The starting design is a nanobody of 114 residues, paired with a DUF503 domain-containing protein from Eubacteriales. It has no well-defined position on this target, so no contacts can be assigned to it. All structures and effects on binding described here are predictions, obtained by evaluating modelled interfaces rather than by measurement.

Target sequence: MCTVGFITIHIPYAQSLKEKRRVVKSVIARTIGKFSVSCIEADYCDLWQKAMIGIGYVSSDQGQADKIENRIRAFYEEFGEFEILDMSFEKFTV

Starting nanobody: QVQLQESGGGLVQAGGSLRLSCAASGSIDSDALMGWYRQAPGKQREFVAISLTSGTGYAGSVKGRFTISRDNAKNTVYLQMNSLEPEDTAVYYCNVIDDDGEYWGQGTQVTVSA

This is the structural model for those sequences.
């Protein structure tokens, strides 16, 4: 089973693309350091205060996929340096 | 490589003040992001404050009580903490983000007694 998640964040204090990218780079590094997932900036790369974080992982069943999703949601809700605008996860059987 | 050293932590009574300092050794970009995070026992490390080239950001729980500032000539970031509460008790970590990566200090303990 494969899971793909997208988390859209708002970084109200960023005042340049360089500042936003530094924050996003840190968010991605912390995500990869905490979870066994693929993680990238998936959209809004040209906006100063908005980014979409793309996350992908595999699991043995839906129960495990949901457990990992819940841990990821909690992890992002506990940040503080940004606002969560949206989180969506989809699961696929292959 | 950048090394960060925090100082200024300690024990203080509720309502008191402390000033944390974090000196960076090595070369950092003049527009690096410098900030403070904290971690209480049994909790996840949480954002406190960040200093950008032109702005500052604060966690809602510290806004109005804490002030971040920086001295680029000394590669140092400061956190002035006023009106301290027992809930502010944590290890405070300095953070620097530049083009080469993200760097963390070893932490300084702040303890606020009732």
């Amino acid at each position: 089973m494969c899971t793909v998640g997208f988390i859209t964040i708002h970084i109200p204090y960023a005042q340049s693309l360089k500042e936003k990218r530094r924050v996003v780079k840190s968010v991605i590094a912390r995500t990869i350091g905490k979870f066994s997932v693929s993680c990238i900036e998936a959209d809004y790369c040209d906006l100063w205060q908005k980014a979409m974080i793309g996350i992908g992982y595999v699991s043995s069943d839906q129960g495990q996929a949901d457990k990992i999703e819940n841990r990821i949601r909690a992890f992002y809700e506990e940040f503080g340096e940004f606002e969560i605008l949206d989180m969506s996860f989809e699961k696929f059987t292959v | 490589q950048v090394q960060l050293q925090e100082s200024g932590g300690g024990l203080v009574q509720a309502g008191g003040s402390l000033r944390l300092s974090c000196a960076a050794s090595g070369s950092i970009d003049s527009d690096a992001l410098m900030g403070w995070y904290r971690q209480a026992p049994g909790k996840q490390r949480e954002f406190v404050a960040i200093s950008l080239t032109s702005g500052t950001g604060y966690a809602g729980s510290v806004k109005g009580r804490f002030t971040i500032s920086r001295d680029n000539a000394k590669n140092t970031v400061y956190l002035q903490m006023n009106s301290l509460e027992p809930e502010d008790t944590a290890v405070y970590y300095c953070n620097v983000i530049d083009d080469d990566g993200e760097y963390w200090g070893q932490g300084t303990q702040v303890t606020v007694s009732a």

Residues are numbered sequentially along each chain, not by an antibody scheme. Every change is made in the nanobody, and each trial is compared with the parent, the best design up to that point.

## Trial 1: Glu102Lys

Glu102Lys, in CDR3, is computed to be unfavorable. It reverses a charge from negative to positive, but the nanobody lacks a reliable pose with either residue, so no contact explains the result.

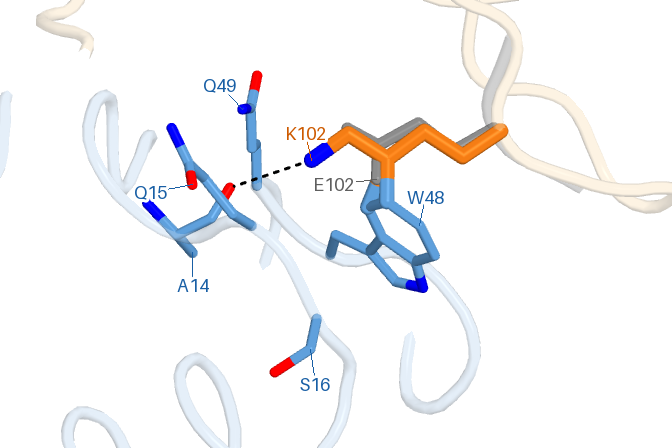
Glu102Lys near target Ala14, Gln15, Ser16, Trp48 and Gln49, with the old binder laid onto the new pose (old side chain gray, new orange, target residues blue). Dashes in these pictures mark polar contacts in a single prediction; the text goes by what most predictions agree on, which may be fewer bonds.

## Trial 2: Leu33Trp and Thr53Val

Together, Leu33Trp in CDR1 and Thr53Val in CDR2 are computed to be unfavorable. One adds a large aromatic ring and the other replaces a hydroxyl with a methyl group. The pose stays uncertain, and their effects cannot be separated.

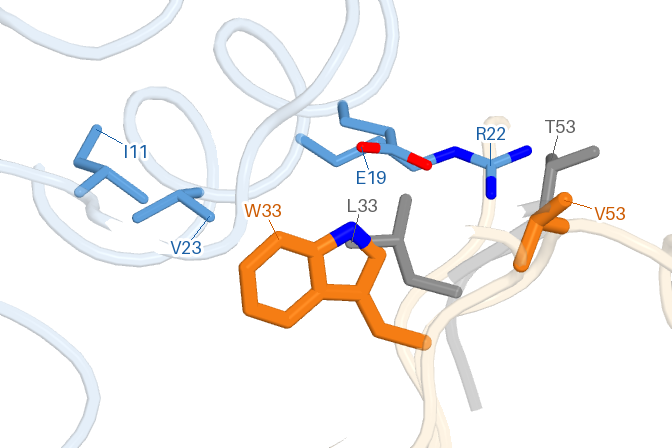
Leu33Trp and Thr53Val with target Ile11, Glu19, Arg22 and Val23.

## Trial 3: Leu52Asp and Glu102Lys

Pairing Leu52Asp in CDR2 with Glu102Lys is computed to be unfavorable. Again no dependable interface forms. Because the lysine is a setback on its own, little can be concluded about the aspartate.

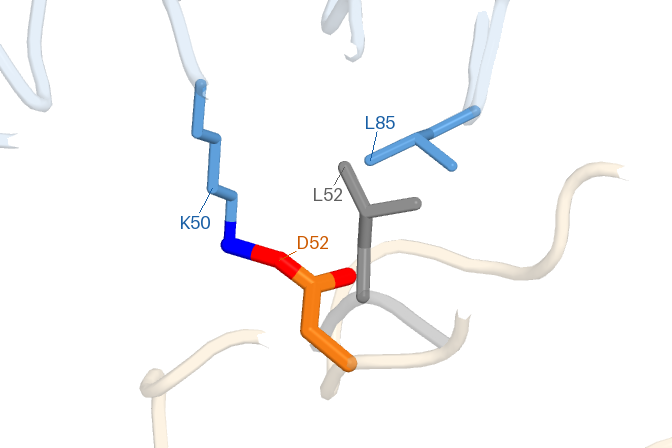
Leu52Asp near target Lys50 and Leu85, with the old binder laid onto the new pose.

## Trial 4: Asp99Thr

In CDR3, Asp99Thr is computed to be unfavorable. Like Glu102Lys, it removes an acid from this loop, hinting that negative charge is useful here, though there are no trustworthy contacts to confirm it.

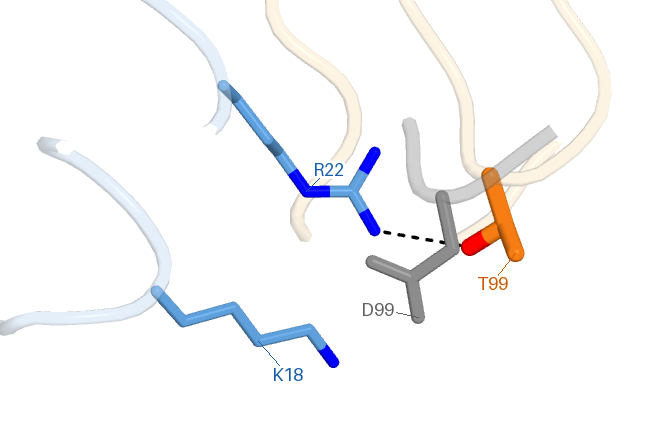
Asp99Thr with target Lys18 and Arg22.

## Trial 5: Leu33Phe

Leu33Phe is computed to be unfavorable. The placement remains unresolved, so the cause is unclear, but here an aromatic ring at this CDR1 position carries a cost without any accompanying change.

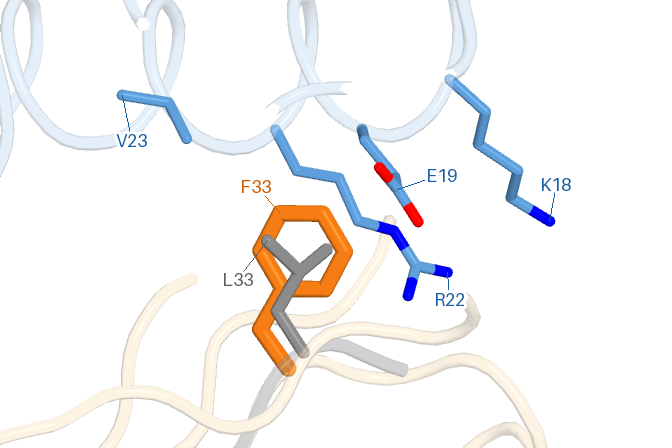
Leu33Phe with target Lys18, Glu19, Arg22 and Val23.

## Trial 6: Gly57Glu

The CDR2 change Gly57Glu is computed to be unfavorable. Adding a flexible, acidic side chain where there was none does not settle the nanobody on the target. The starting design remains the parent.

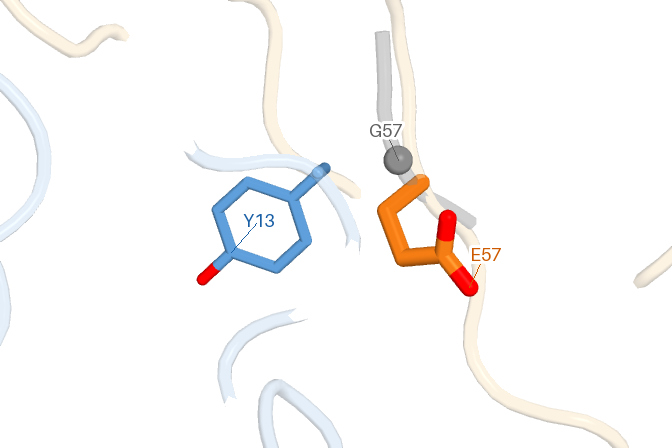
Gly57Glu with target Tyr13.

## Trial 7: Gly57His

At the same position, Gly57His is computed to be favorable, and a well-defined pose appears. The histidine lies against target Tyr13 and Glu81 and hydrogen-bonds to the backbone of target Gly80. Its ring offers both a flat packing surface and a hydrogen-bond donor, which plausibly anchors CDR2; the earlier glutamate might instead be repelled by Glu81. This design becomes the parent.

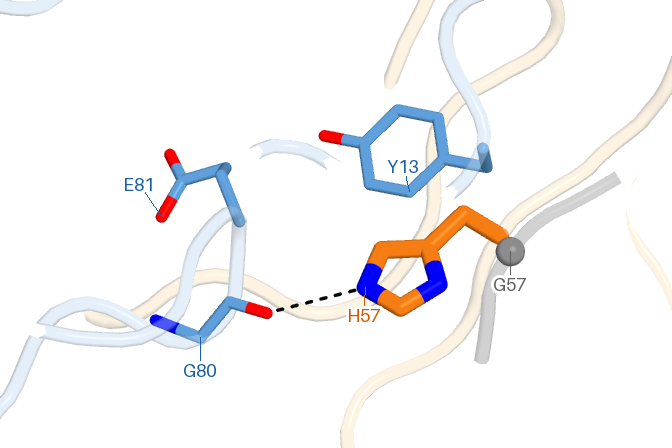
Gly57His with target Tyr13, Gly80 and Glu81.

## Trial 8: Gly101Ala

Gly101Ala, in CDR3, is computed to be unfavorable. The glycine only grazes target Lys25, yet with alanine the pose becomes uncertain. So faint a contact does not explain this; the loop may need glycine's backbone freedom or small size.

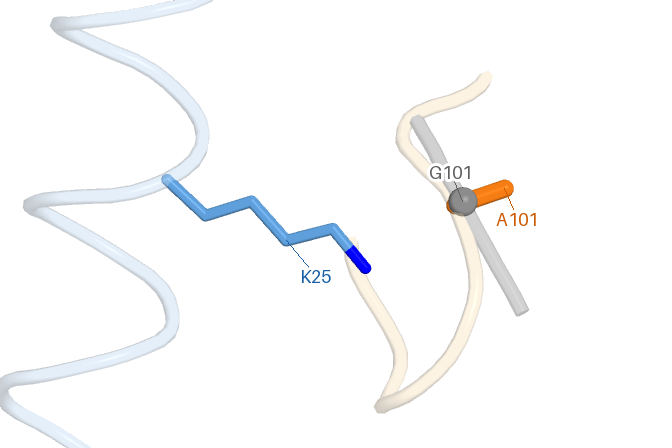
Gly101Ala with target Lys25.

## Trial 9: Leu52Arg and Ile97His

The combination of Leu52Arg in CDR2 and Ile97His in CDR3 is computed to be strongly unfavorable. In the parent, Leu52 rests against target Tyr13 and Glu19, and Ile97 against target Arg22 and Ser26. Both nonpolar side chains give way to polar ones, and the defined pose is lost.

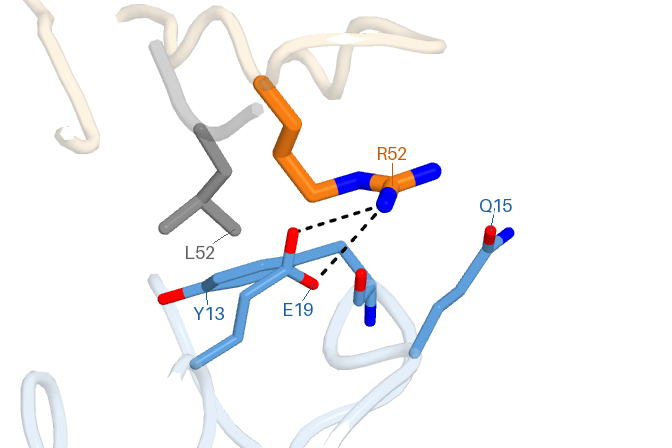
Leu52Arg with target Tyr13, Gln15 and Glu19.

## Trial 10: Asp99Asn

Asp99Asn is computed to be unfavorable. Asp99 forms salt bridges with target Lys18 and Arg22, whereas the asparagine variant has no reliable placement. Asparagine keeps nearly the same shape without the charge, so the charge is probably what matters, consistent with the earlier threonine result.

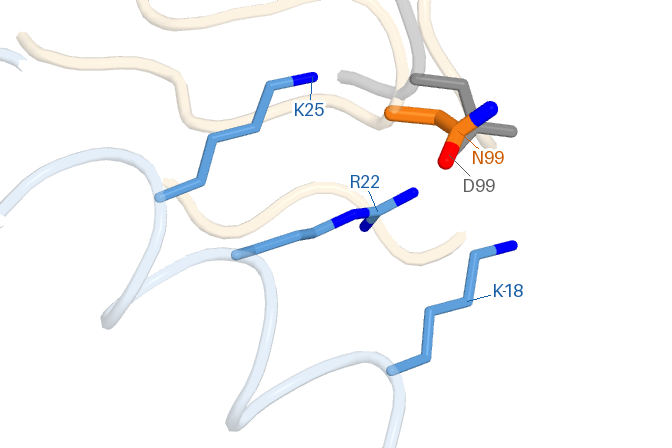
Asp99Asn with target Lys18, Arg22 and Lys25.

## Trial 11: Leu52Arg

On its own, Leu52Arg is computed to be unfavorable. Arginine could in principle pair with target Glu19, but leucine's packing against that residue and Tyr13 is replaced by no dependable interface. The site seems to prefer a compact nonpolar group. The larger loss in trial 9 suggests that His97 adds a cost of its own.

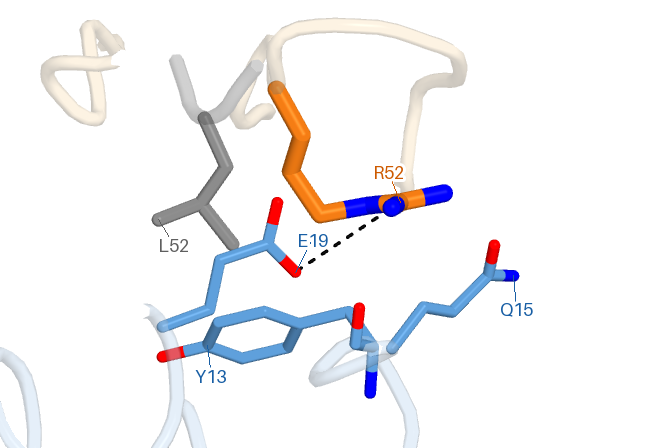
Leu52Arg with target Tyr13, Gln15 and Glu19.

## Trial 12: His57Ile and Glu102Leu

Making His57Ile and Glu102Leu together is computed to be strongly unfavorable. Isoleucine cannot supply the histidine's hydrogen bond to target Gly80, nor can leucine supply the one Glu102 makes while resting on target Ser26. The pose becomes uncertain, and either loss, or both, could be responsible.

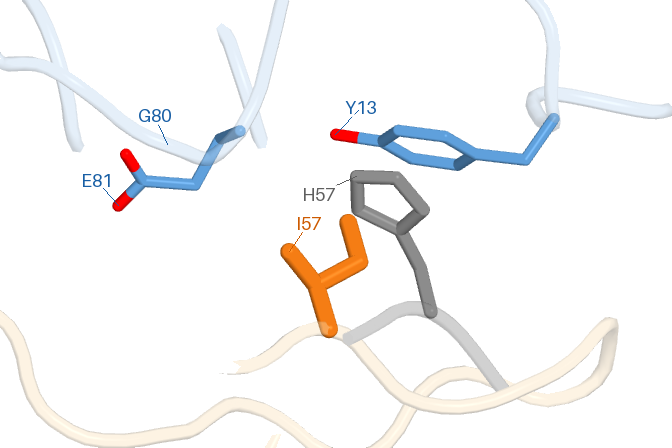
His57Ile with target Tyr13, Gly80 and Glu81.

## Trial 13: Leu33Ser and Gly55Ser

Leu33Ser in CDR1 with Gly55Ser in CDR2 is computed to be favorable. Ser33 keeps the leucine's contact with target Arg22 but gives up target Val23. Where Gly55 had no consistent contact, Ser55 hydrogen-bonds to target Glu19 and the backbone of target Tyr13, and lies against target Gln15, a contact that binder Ser54 loses. The backbone of binder Asp98 also gains a hydrogen bond to Arg22.

A small hydroxyl-bearing residue seems well suited to the polar groups around position 55, but neither change is tested alone. Both pass into the new parent.

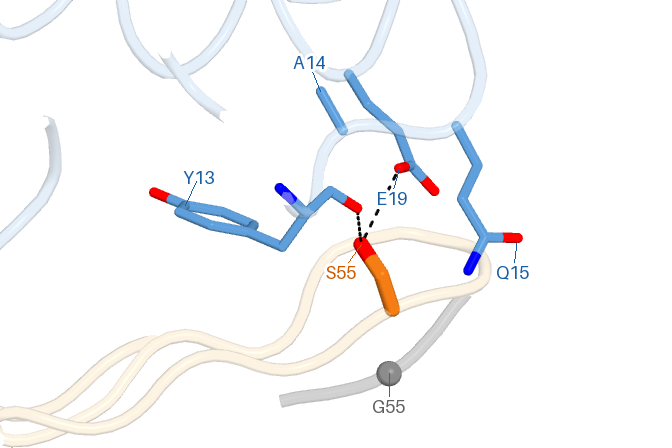
Gly55Ser with target Tyr13, Ala14, Gln15 and Glu19.

## Trial 14: Ile50Tyr and Leu52Gln

Within CDR2, Ile50Tyr plus Leu52Gln is computed to be strongly unfavorable. Both original residues press against target Tyr13, and Leu52 also meets target Glu19 and Val23. The variant has no settled pose. Tyrosine may crowd this patch, and glutamine may be too polar for it, in keeping with the other replacements of Leu52.

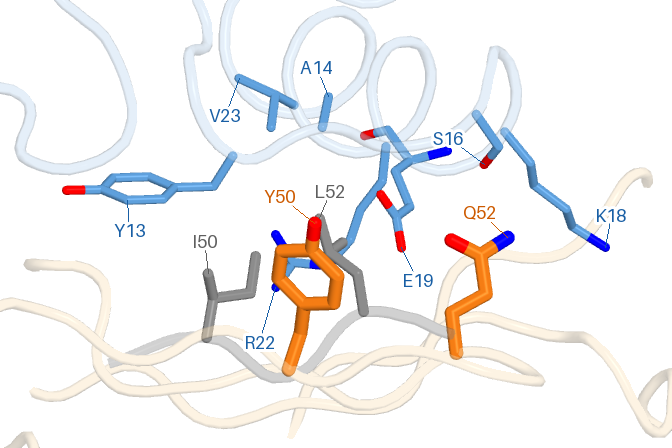
Leu52Gln and Ile50Tyr with target Tyr13, Glu19, Val23 and neighboring residues.

## Trial 15: Ile97Phe

Ile97Phe is computed to be strongly favorable. Isoleucine packs mainly against Arg22 and Ser26 on a target helix, and phenylalanine extends this to Lys25 and Ala29. The broad ring probably covers more of the helix, including the nonpolar stems of its basic side chains.

Other contacts shift too. Binder Ser55 trades packing on target Gln15 for Tyr13 and bonds to target Glu19 through its backbone, while binder Glu102 comes to rest on target Arg30. Binder Asp98 loses a backbone hydrogen bond to Lys25, and binder Asp99 its salt bridge to target Lys18. The phenylalanine is carried forward.

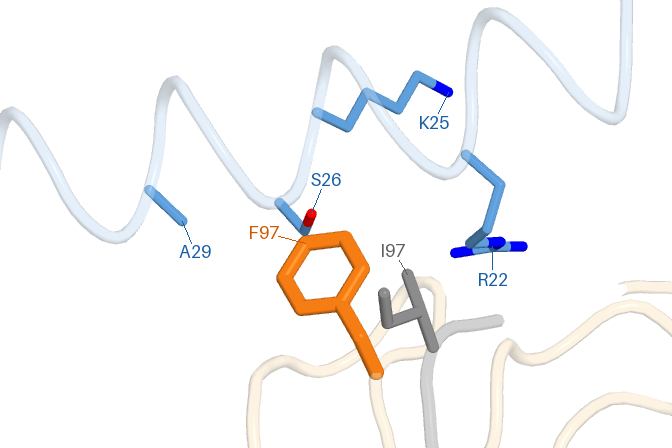
Ile97Phe with target Arg22, Lys25, Ser26 and Ala29.

## Trial 16: Ser54His

Ser54His, in CDR2, is computed to be roughly neutral. Either residue hydrogen-bonds to target Glu19 through its own backbone, which may be why the side chain matters little. The parent keeps its serine.

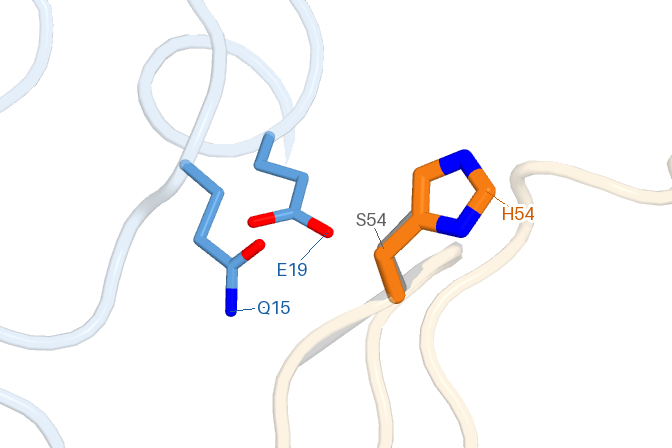
Ser54His with target Gln15 and Glu19.

## Trial 17: His57Gly and Phe97Ile

Restoring the starting residues with His57Gly and Phe97Ile is computed to be strongly unfavorable. Glycine only brushes target Tyr13 and loses target Gly80 and Glu81, while isoleucine no longer reaches target Ala29. Binder Ser55 shifts its packing from Tyr13 back to target Gln15, and the backbones of binder Asp98 and Asp99 gain hydrogen bonds to target Lys25. These evidently do not make up for the two rings, each of which helped when introduced alone.

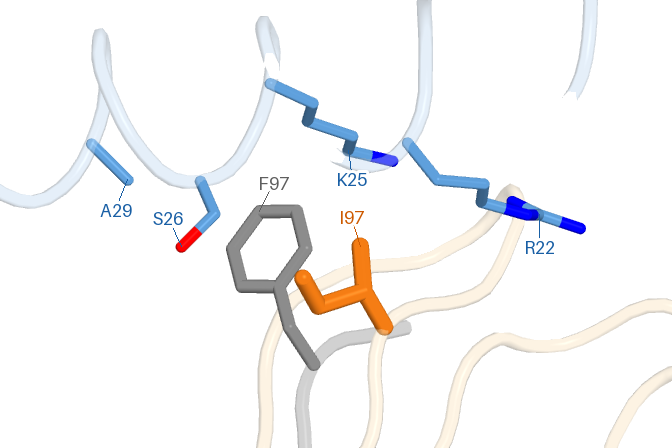
Phe97Ile with target Arg22, Lys25, Ser26 and Ala29.

## Trial 18: Thr56Ser

Thr56Ser is computed to be essentially neutral. Both residues make only marginal contact with target Tyr13, so the threonine's methyl group appears to contribute little at this point in CDR2. The parent is unchanged.

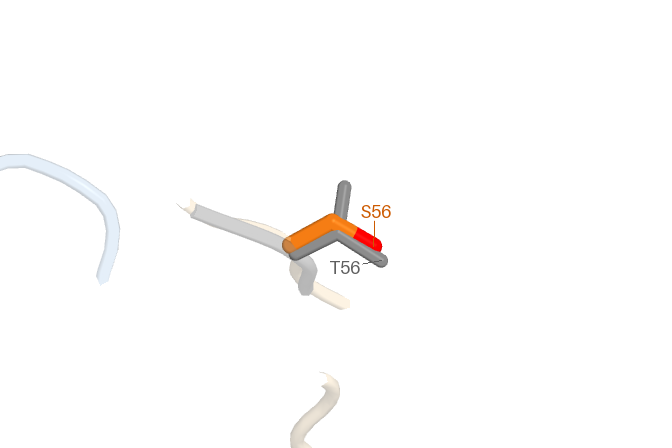
Thr56Ser, with no target residue close enough to be drawn.

## Trial 19: His57Phe and Asp99Gln

His57Phe combined with Asp99Gln is computed to be strongly unfavorable. Phenylalanine preserves the packing on target Tyr13 and Glu81 but cannot hydrogen-bond to target Gly80. Glutamine reduces the salt bridge with target Arg22 to a glancing contact, and Arg22 also loses its salt bridge with binder Asp31 and its packing with binder Ser33. The blame cannot be divided, although the result fits the earlier costs of removing the charge at position 99.

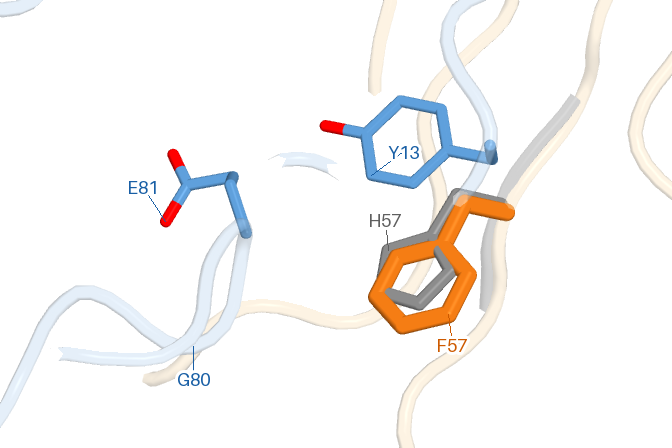
His57Phe with target Tyr13, Gly80 and Glu81.

## The resulting design and what the target favors

The best design is that of trial 15, carrying Leu33Ser, Gly55Ser, Gly57His and Ile97Phe. It has a confidently modelled interface and is predicted to bind far better than the starting design.

Final nanobody: QVQLQESGGGLVQAGGSLRLSCAASGSIDSDASMGWYRQAPGKQREFVAISLTSSTHYAGSVKGRFTISRDNAKNTVYLQMNSLEPEDTAVYYCNVFDDDGEYWGQGTQVTVSA

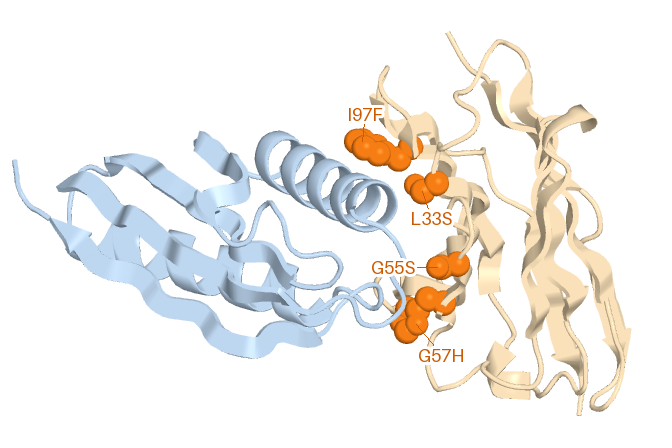
The whole final complex, with the target pale blue, the binder pale orange and the side chains that differ from the start as orange spheres.

On the target's basic helical face, the predictions favor an aromatic ring flanked by acids. Binder Phe97 covers target Arg22, Lys25, Ser26 and Ala29. Binder Asp31 forms salt bridges with target Lys18 and Arg22, Asp99 with Arg22, and Glu102 with target Arg30.

Around target Tyr13, they favor compact nonpolar residues at binder positions 50 and 52, together with well-placed hydrogen-bonding groups: His57 for the backbone of target Gly80, and Ser55 for target Tyr13, Gln15 and Glu19. Ser55 is supported only in combination with Ser33. The binder's framework residues Tyr37 and Phe47 also meet the target, near Glu81, but are never varied. Positions 54 and 56 tolerate the replacements tried.

The predictions argue against removing the negative charge at binder position 99, reversing it at 102, placing polar or charged residues at 52 or aromatic ones at 33, enlarging Gly101, and giving up His57 or Phe97. Some of this evidence comes from paired changes or from designs with no defined pose, and is correspondingly less certain.